# Interface changes in a minibinder against a PilZ domain-containing protein

The target is a PilZ domain-containing protein from Novosphingobium.

Target sequence: MTTGRRGNGRLHVRLPARLVTHTATRQVVLSDLSCNGARVLMHEPLAIGCEVVLEWDRFDAFGTVVWCHADRSGIAFIDPVEKAVLIATRALDDRARLPQDRELVRQVAKRWVEGSARL

Starting binder sequence: DEEILAEIREYERYRRLLRDIIRRLRAQSGDGELSDETRRVIRLLRRIIRRFDPRIEELKAELQ

The predicted pose of the binder on its target:
């Protein structure tokens, strides 16, 4: 944990992602990523201390939920992600900002936020 | 040394947890074919477990 846990930067992104838990897989939006953790947007928060695998594109990270506030949750990684993963994730987010890809990501995030209002 | 031992215990606990999840996923499918999603999740969990093993060995070497 001491090796590679140091965060050198934080990406602000908006990418579709999944949280895999003991009981279920949830669709979420990855909104921030660093070597040591992530922030996700999700409709129903998970309990603090819950073990999760965060999965986005071809990458994954294992960690625990360390805070939640409204529809936002923070995940601390057990094993820090490499800087190469951050660089690749930046490139994914840049491509997602193209009109067609950006609209898809916005629709996923919008559906998550609006889902609770419809029910 | 206490910090190193605690870190080893955490990785070992998480490895056991992930192996248990895989076991449950296989059992829930019965004797039939695993769904594509279940197979994908099992592959994901196995990949994460494989990353834990060398980390545990490195930590044990530091302890000695």
């Amino acid at each position: 944990m001491t090796t590679g846990r140091r965060g050198n930067g934080r990406l602000h992104v908006r990418l579709p992602a999944r949280l895999v838990t003991h009981t279920a897989t949830r669709q979420v939006v990855l909104s921030d990523l660093s070597c040591n953790g992530a922030r996700v947007l999700m409709h129903e928060p998970l309990a603090i201390g819950c073990e999760v695998v965060l999965e986005w594109d071809r990458f994954d990270a294992f960690g625990t939920v360390v805070w939640c506030h409204a529809d936002r949750s923070g995940i601390a990684f057990i094993d820090p992600v490499e800087k190469a993963v951050l660089i690749a994730t930046r490139a994914l987010d840049d491509r997602a900002r193209l009109p067609q890809d950006r609209e898809l990501v916005r629709q996923v995030a919008k559906r998550w936020v609006e889902g609770s209002a419809r029910l | 040394d206490e910090e190193i031992l605690a870190e080893i215990r955490e990785y070992e606990r998480y490895r056991r947890l992930l192996r248990d999840i895989i076991r449950r996923l296989r059992a829930q499918s019965g004797d039939g074919e695993l769904s594509d999603e279940t197979r994908r999740v099992i592959r994901l969990l196995r990949r994460i477990i494989r990353r834990f093993d060398p980390r545990i060995e490195e930590l044990k070497a530091e302890l000695q």

All structures and outcomes described here are computational predictions of the binding interface, not measurements.

## Aromatic positions and Arg40

The first variant combines Y11H and R40Q and is predicted to fall far below the baseline, the best design so far, which here is the starting sequence. Binder Tyr11, on helix 1, rests against target Ile78 and Asp79 and hydrogen-bonds to the latter. Binder Arg40, on helix 2, forms a salt bridge with target Glu55 but lies against the like-charged Arg18. The variant cannot be placed reliably, and neither change can be blamed alone.

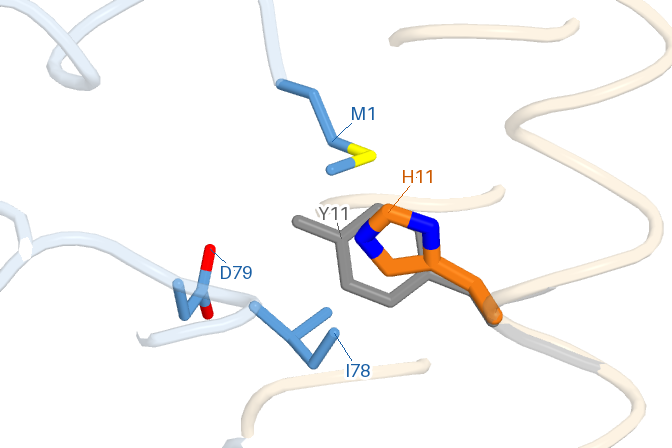
Y11H, overlaid on the baseline pose near target Ile78 and Asp79, with the old side chain gray, the new one orange and target residues blue. Throughout, dashed lines are the polar contacts of just the one model drawn; the description keeps to bonds found in a majority of the models.

For Y14F with F52V, the prediction is greatly weakened binding. In the baseline, binder Tyr14 on helix 1 lies across target Glu51, Phe62 and Ile78, while Phe52 on helix 2 also meets Phe62. The changes remove a hydroxyl from one position and a ring from the other, and no dependable binding mode emerges.

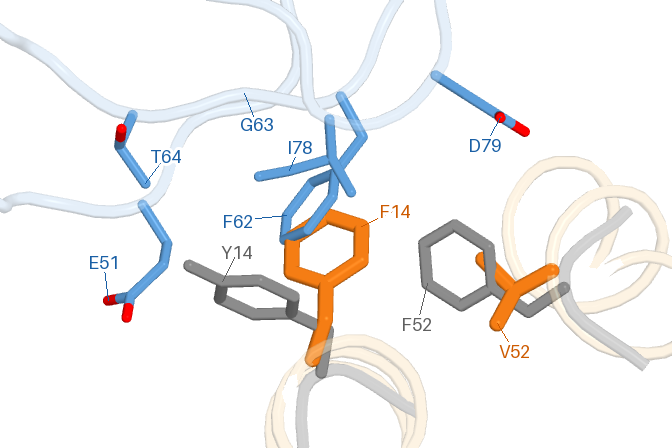
Y14F and F52V, overlaid on the baseline pose near target Glu51, Phe62 and Ile78.

With F52V alone, binding probably deteriorates sharply, and the placement is again uncertain. This change thus suffices for a large loss, leaving the effect of Y14F unknown. Valine is plausibly too short to replace the ring against target Phe62.

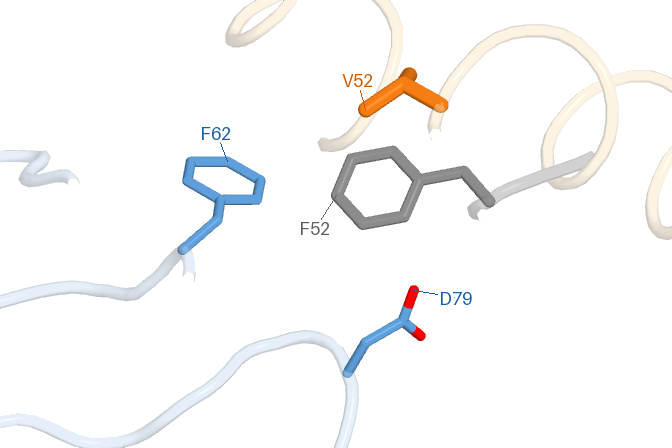
F52V beside target Phe62 and Asp79.

## The middle of helix 2

R40W with L44R: predicted binding holds roughly steady, and the baseline is retained. Binder Trp40 keeps none of the arginine's contacts. Binder Leu44 lies against target Val53, Glu55 and Asp60, whereas Arg44 forms a salt bridge with Glu55, touches Arg58 and hydrogen-bonds to the Asp57 backbone. The binder shifts, bringing its Leu17 onto target His22 and Phe62 and its Ile21 onto Thr21, while its Tyr14 leaves Glu51. Gains and losses appear to cancel.

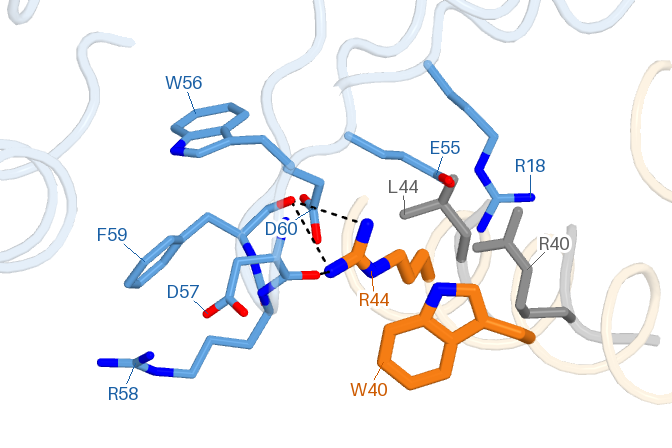
R40W and L44R among target Arg18, Glu55, Asp57, Arg58 and Asp60.

The complex bearing L44K is likely looser than the baseline complex, and its geometry is unresolved. Positive charge near target Glu55 and Asp60 therefore seems insufficient in itself. Lysine may lose leucine's nonpolar contact with target Val53 without the compensation seen in the arginine-containing double variant.

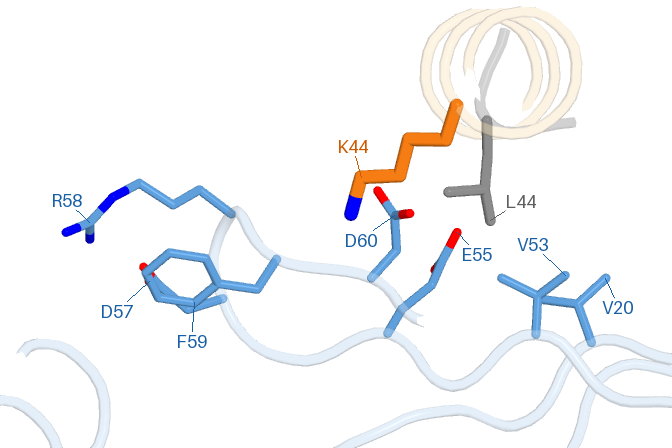
L44K near target Val53, Glu55 and Asp60.

## Along both helices

Under E7D with F52V, predicted affinity moves steeply downward. Binder Glu7, on helix 1, only grazes target Met1, and the variant has no reliable placement. Since F52V alone causes a large loss, little can be inferred about E7D.

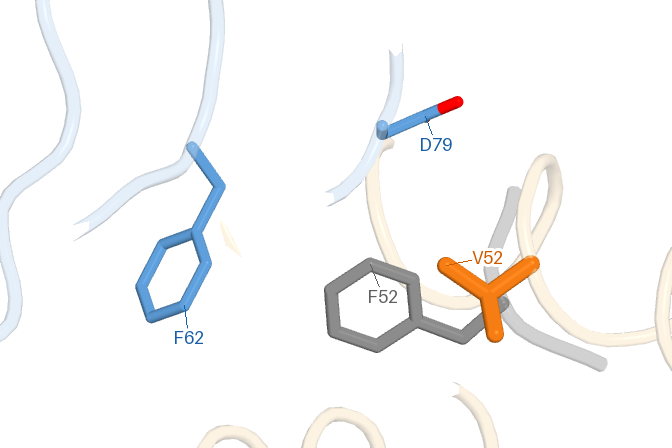
The F52V change of this variant, with target Phe62 and Asp79.

With E10V, the binder is predicted to perform like the baseline, which stays in place. Its Glu10, on helix 1, has only marginal contact with target Met1, and valine finds no lasting partner. The salt bridge from binder Arg13 to target Glu51 also disappears, apparently at little cost.

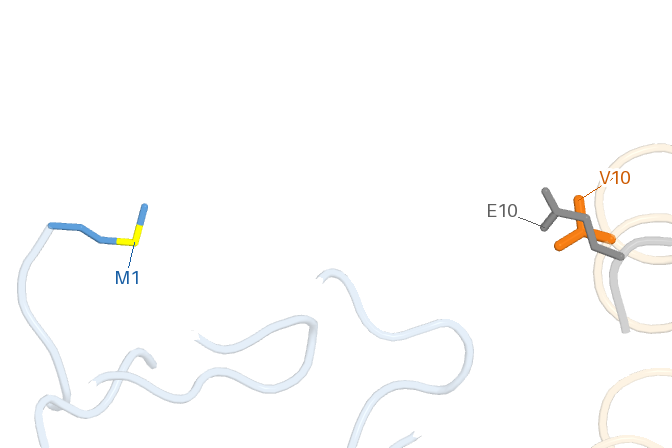
E10V near target Met1.

For F52R, the prediction is much weaker binding, with no well-defined complex. Arginine offers the length that valine lacks, but puts a flexible, charged group where a ring met target Phe62. Together, these replacements suggest a need for nonpolar bulk, despite the nearby target Asp79.

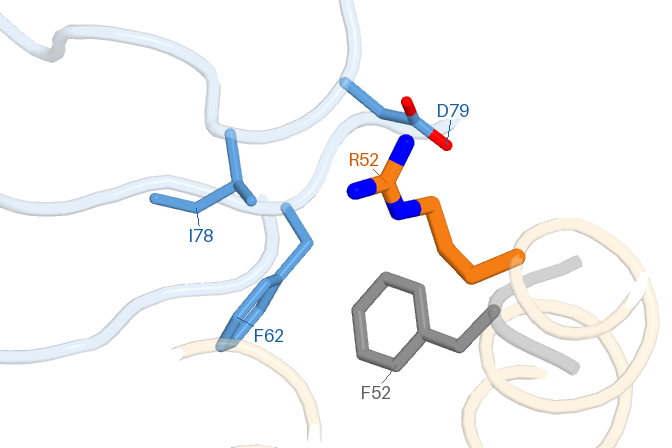
F52R, overlaid on the baseline pose near target Phe62, Ile78 and Asp79.

For the R40W variant, binding probably deteriorates. Tryptophan removes the positive charge beside target Arg18 but also forfeits the salt bridge to Glu55, and the binder's position becomes uncertain. Comparison with the earlier pair suggests that L44R compensates there, perhaps by taking over Glu55.

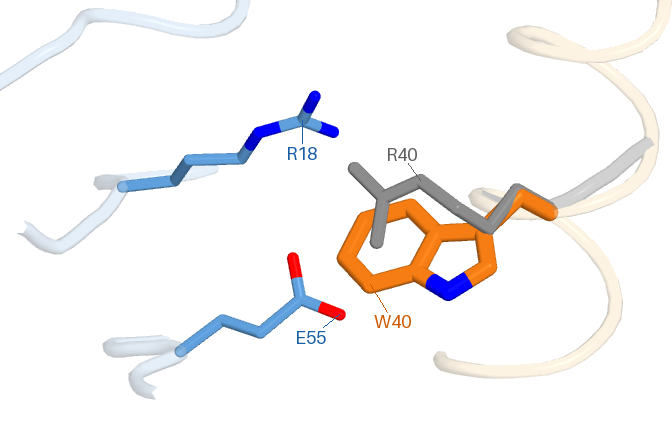
R40W, overlaid on the baseline pose near target Arg18 and Glu55.

Y11S: modelled binding declines against the baseline, and no trustworthy pose results. Serine keeps a hydroxyl, but is probably too short to cover target Ile78 or to reproduce the tyrosine's hydrogen bond with Asp79.

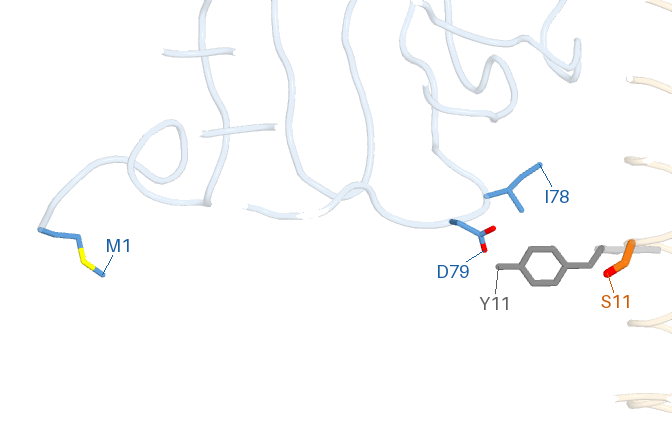
Y11S beside target Met1, Ile78 and Asp79.

## The later turns of the helices

The complex bearing I48G is likely far looser than the baseline complex. Binder Ile48, on helix 2, sits on Val53 and Phe62 in the target's strands. Glycine removes this hydrophobic side chain and may also destabilize the helix; either could explain why the variant lacks a settled placement.

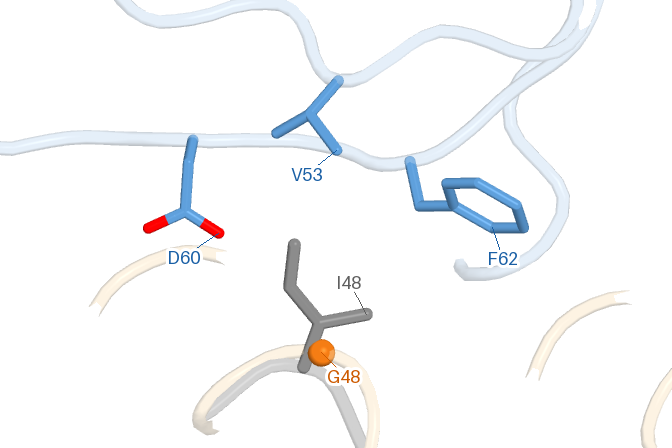
I48G facing target Val53, Asp60 and Phe62.

Under R55Y, expected affinity moves downward and the pose becomes unreliable. Binder Arg55, on helix 2, merely brushes target Asp79, so direct contacts do not account for the loss.

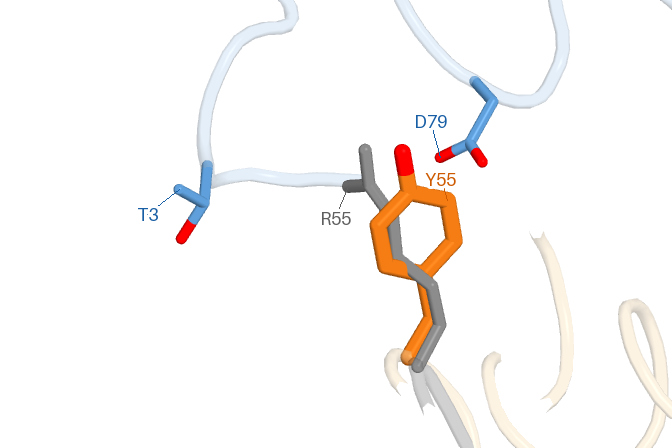
R55Y, overlaid on the baseline pose near target Thr3 and Asp79.

With R55L, the binder is predicted to underperform the baseline by a wide margin, again without a clear binding mode. Both replacements remove a positive charge near target Asp79. Longer-range attraction may therefore matter, although this does not explain why leucine fares worse.

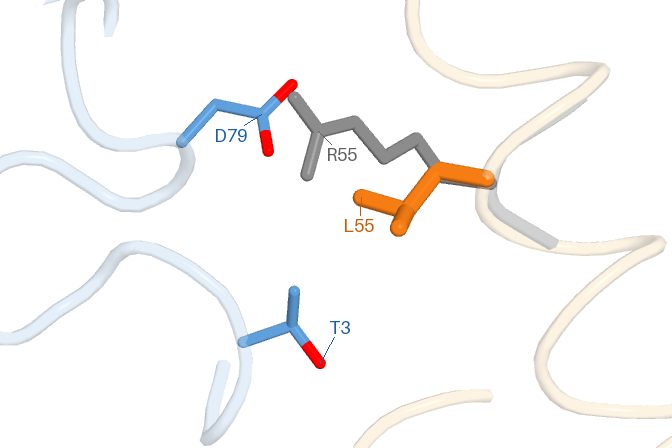
R55L, overlaid on the baseline pose near target Thr3 and Asp79.

For R24K, the prediction is essentially unchanged binding, and the change is not kept. Binder Arg24, on helix 1, only skims target His22, and lysine preserves its charge without a persistent contact. The bridge between binder Arg13 and target Glu51 is again lost without evident penalty.

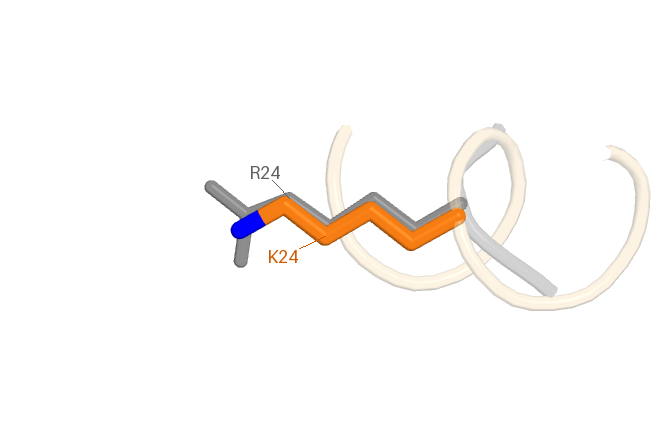
R24K, with the baseline binder overlaid on the new pose and no target residue close enough to draw.

## Across the target's strands

For the variant combining E10M and V41T, binding probably improves greatly, and both changes enter the baseline. Binder Met10 makes no stable contact. On helix 2, Val41 scarcely reaches target Val20 and Thr25, whereas Thr41 rests on Val20 and hydrogen-bonds to target Arg18. Binder Leu17 also gains contact with target His22. Threonine adds a hydroxyl to a valine-like shape, which suits a site that is partly polar. The contacts point to V41T, but no variant isolates it.

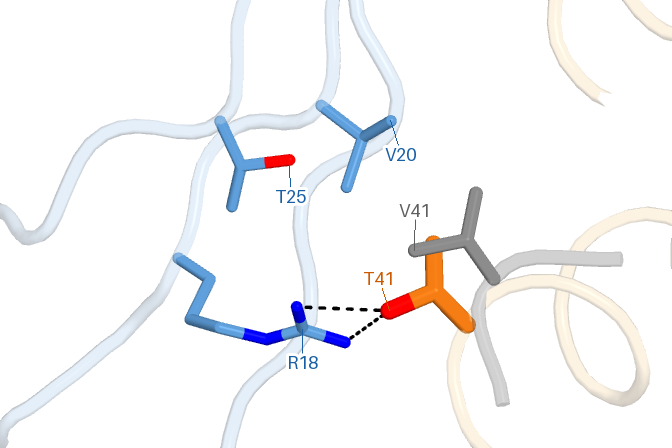
V41T among target Arg18, Val20 and Thr25.

R40H: predicted binding improves over the new baseline, and the change is carried forward. In this background, binder Arg40 remains near target Arg18 but lacks its bridge to Glu55. Histidine lies against Glu55 and hydrogen-bonds to it. Being compact and mostly neutral, it plausibly relieves repulsion while engaging the acid, a combination not seen with tryptophan.

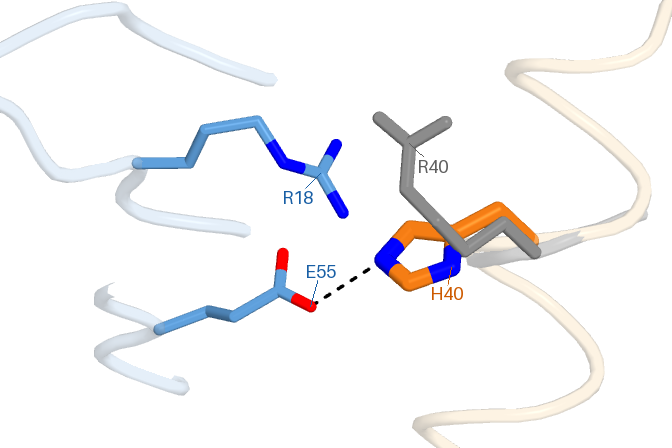
R40H near target Arg18 and Glu55.

The complex bearing I48V is likely tighter still, and this variant becomes the baseline. Before the change, binder Ile48 touches target Val53 and Asp60; afterwards, Val48 touches Val53 and Phe62. The slightly smaller side chain seems to fit the hydrophobic patch better while retaining the nonpolar surface that glycine lacks.

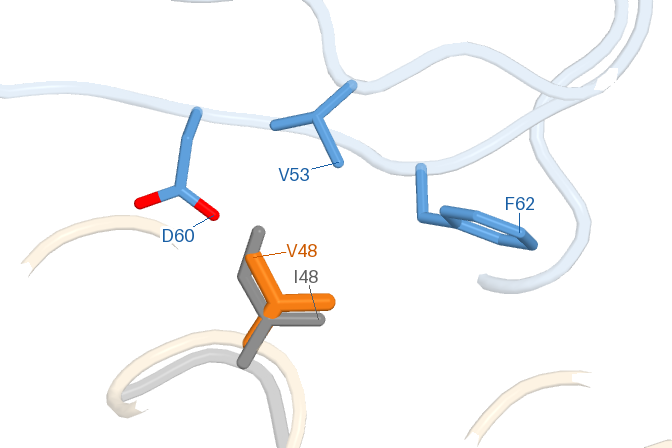
I48V facing target Val53, Asp60 and Phe62.

## Helix 1 and the region around target His22

Under L5R, predicted affinity does not move appreciably, and the baseline stands. Neither leucine nor arginine at this early helix 1 position engages the target consistently, which fits the neutral result.

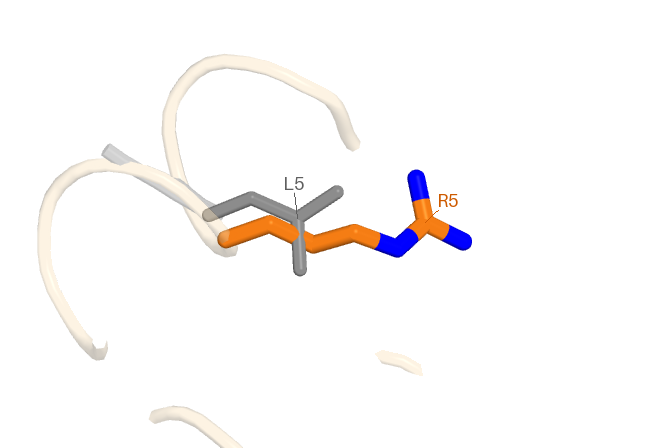
L5R, with no target residue close enough to draw.

With I21F and L45V, the binder is predicted to fall well short of the baseline, a large loss, and neither change is kept. Binder Ile21 contacts target Thr21 and His22, and Phe21 additionally reaches Val20. On helix 2, Leu45 lightly touches target Val20 and Val53, whereas Val45 has no regular partner. The contacts do not readily explain the loss: ring crowding or poorer packing between the helices is possible, but the changes are not separated.

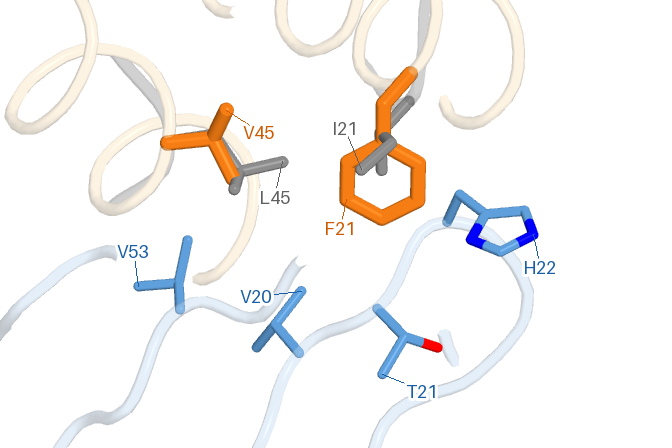
I21F and L45V near target Val20, Thr21, His22 and Val53.

## The interface as a whole

The best design carries E10M, R40H, V41T and I48V. It is predicted to bind far better than the starting design, and its interface is modelled with confidence.

Final binder sequence: DEEILAEIRMYERYRRLLRDIIRRLRAQSGDGELSDETRHTIRLLRRVIRRFDPRIEELKAELQ

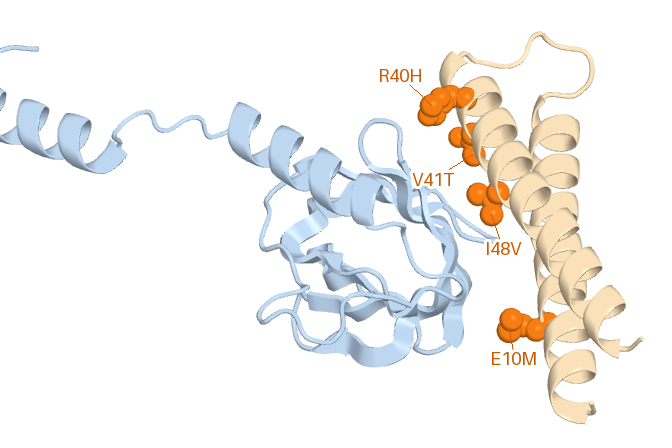
The final complex, with the target pale blue, the binder pale orange and side chains that differ from the start as orange spheres.

The predictions favor a hydrophobic center over target Val53 and Phe62, supplied by binder Tyr14, Leu18, Leu44, Val48 and Phe52. Among the residues tried, position 52 does best with an aromatic ring, 48 with a small branched side chain, and 11 with a tyrosine that reaches target Ile78 and Asp79. Binder Leu17, Ile21 and Arg24 line the target's His22 loop.

Around this center, the predictions favor compact hydrogen-bonding residues: binder His40 against target Glu55 and, probably, Thr41 against Arg18. Binder Arg47 and Arg51 pair with target Asp60, although neither is tested, and binder Arg55 appears worth keeping despite its slight contact. Binder positions 5, 10 and 24 tolerate the changes tried. The predictions disfavor valine or arginine at 52, glycine at 48, serine at 11, tyrosine or leucine at 55, R40W or L44K alone, and the pairing of I21F with L45V.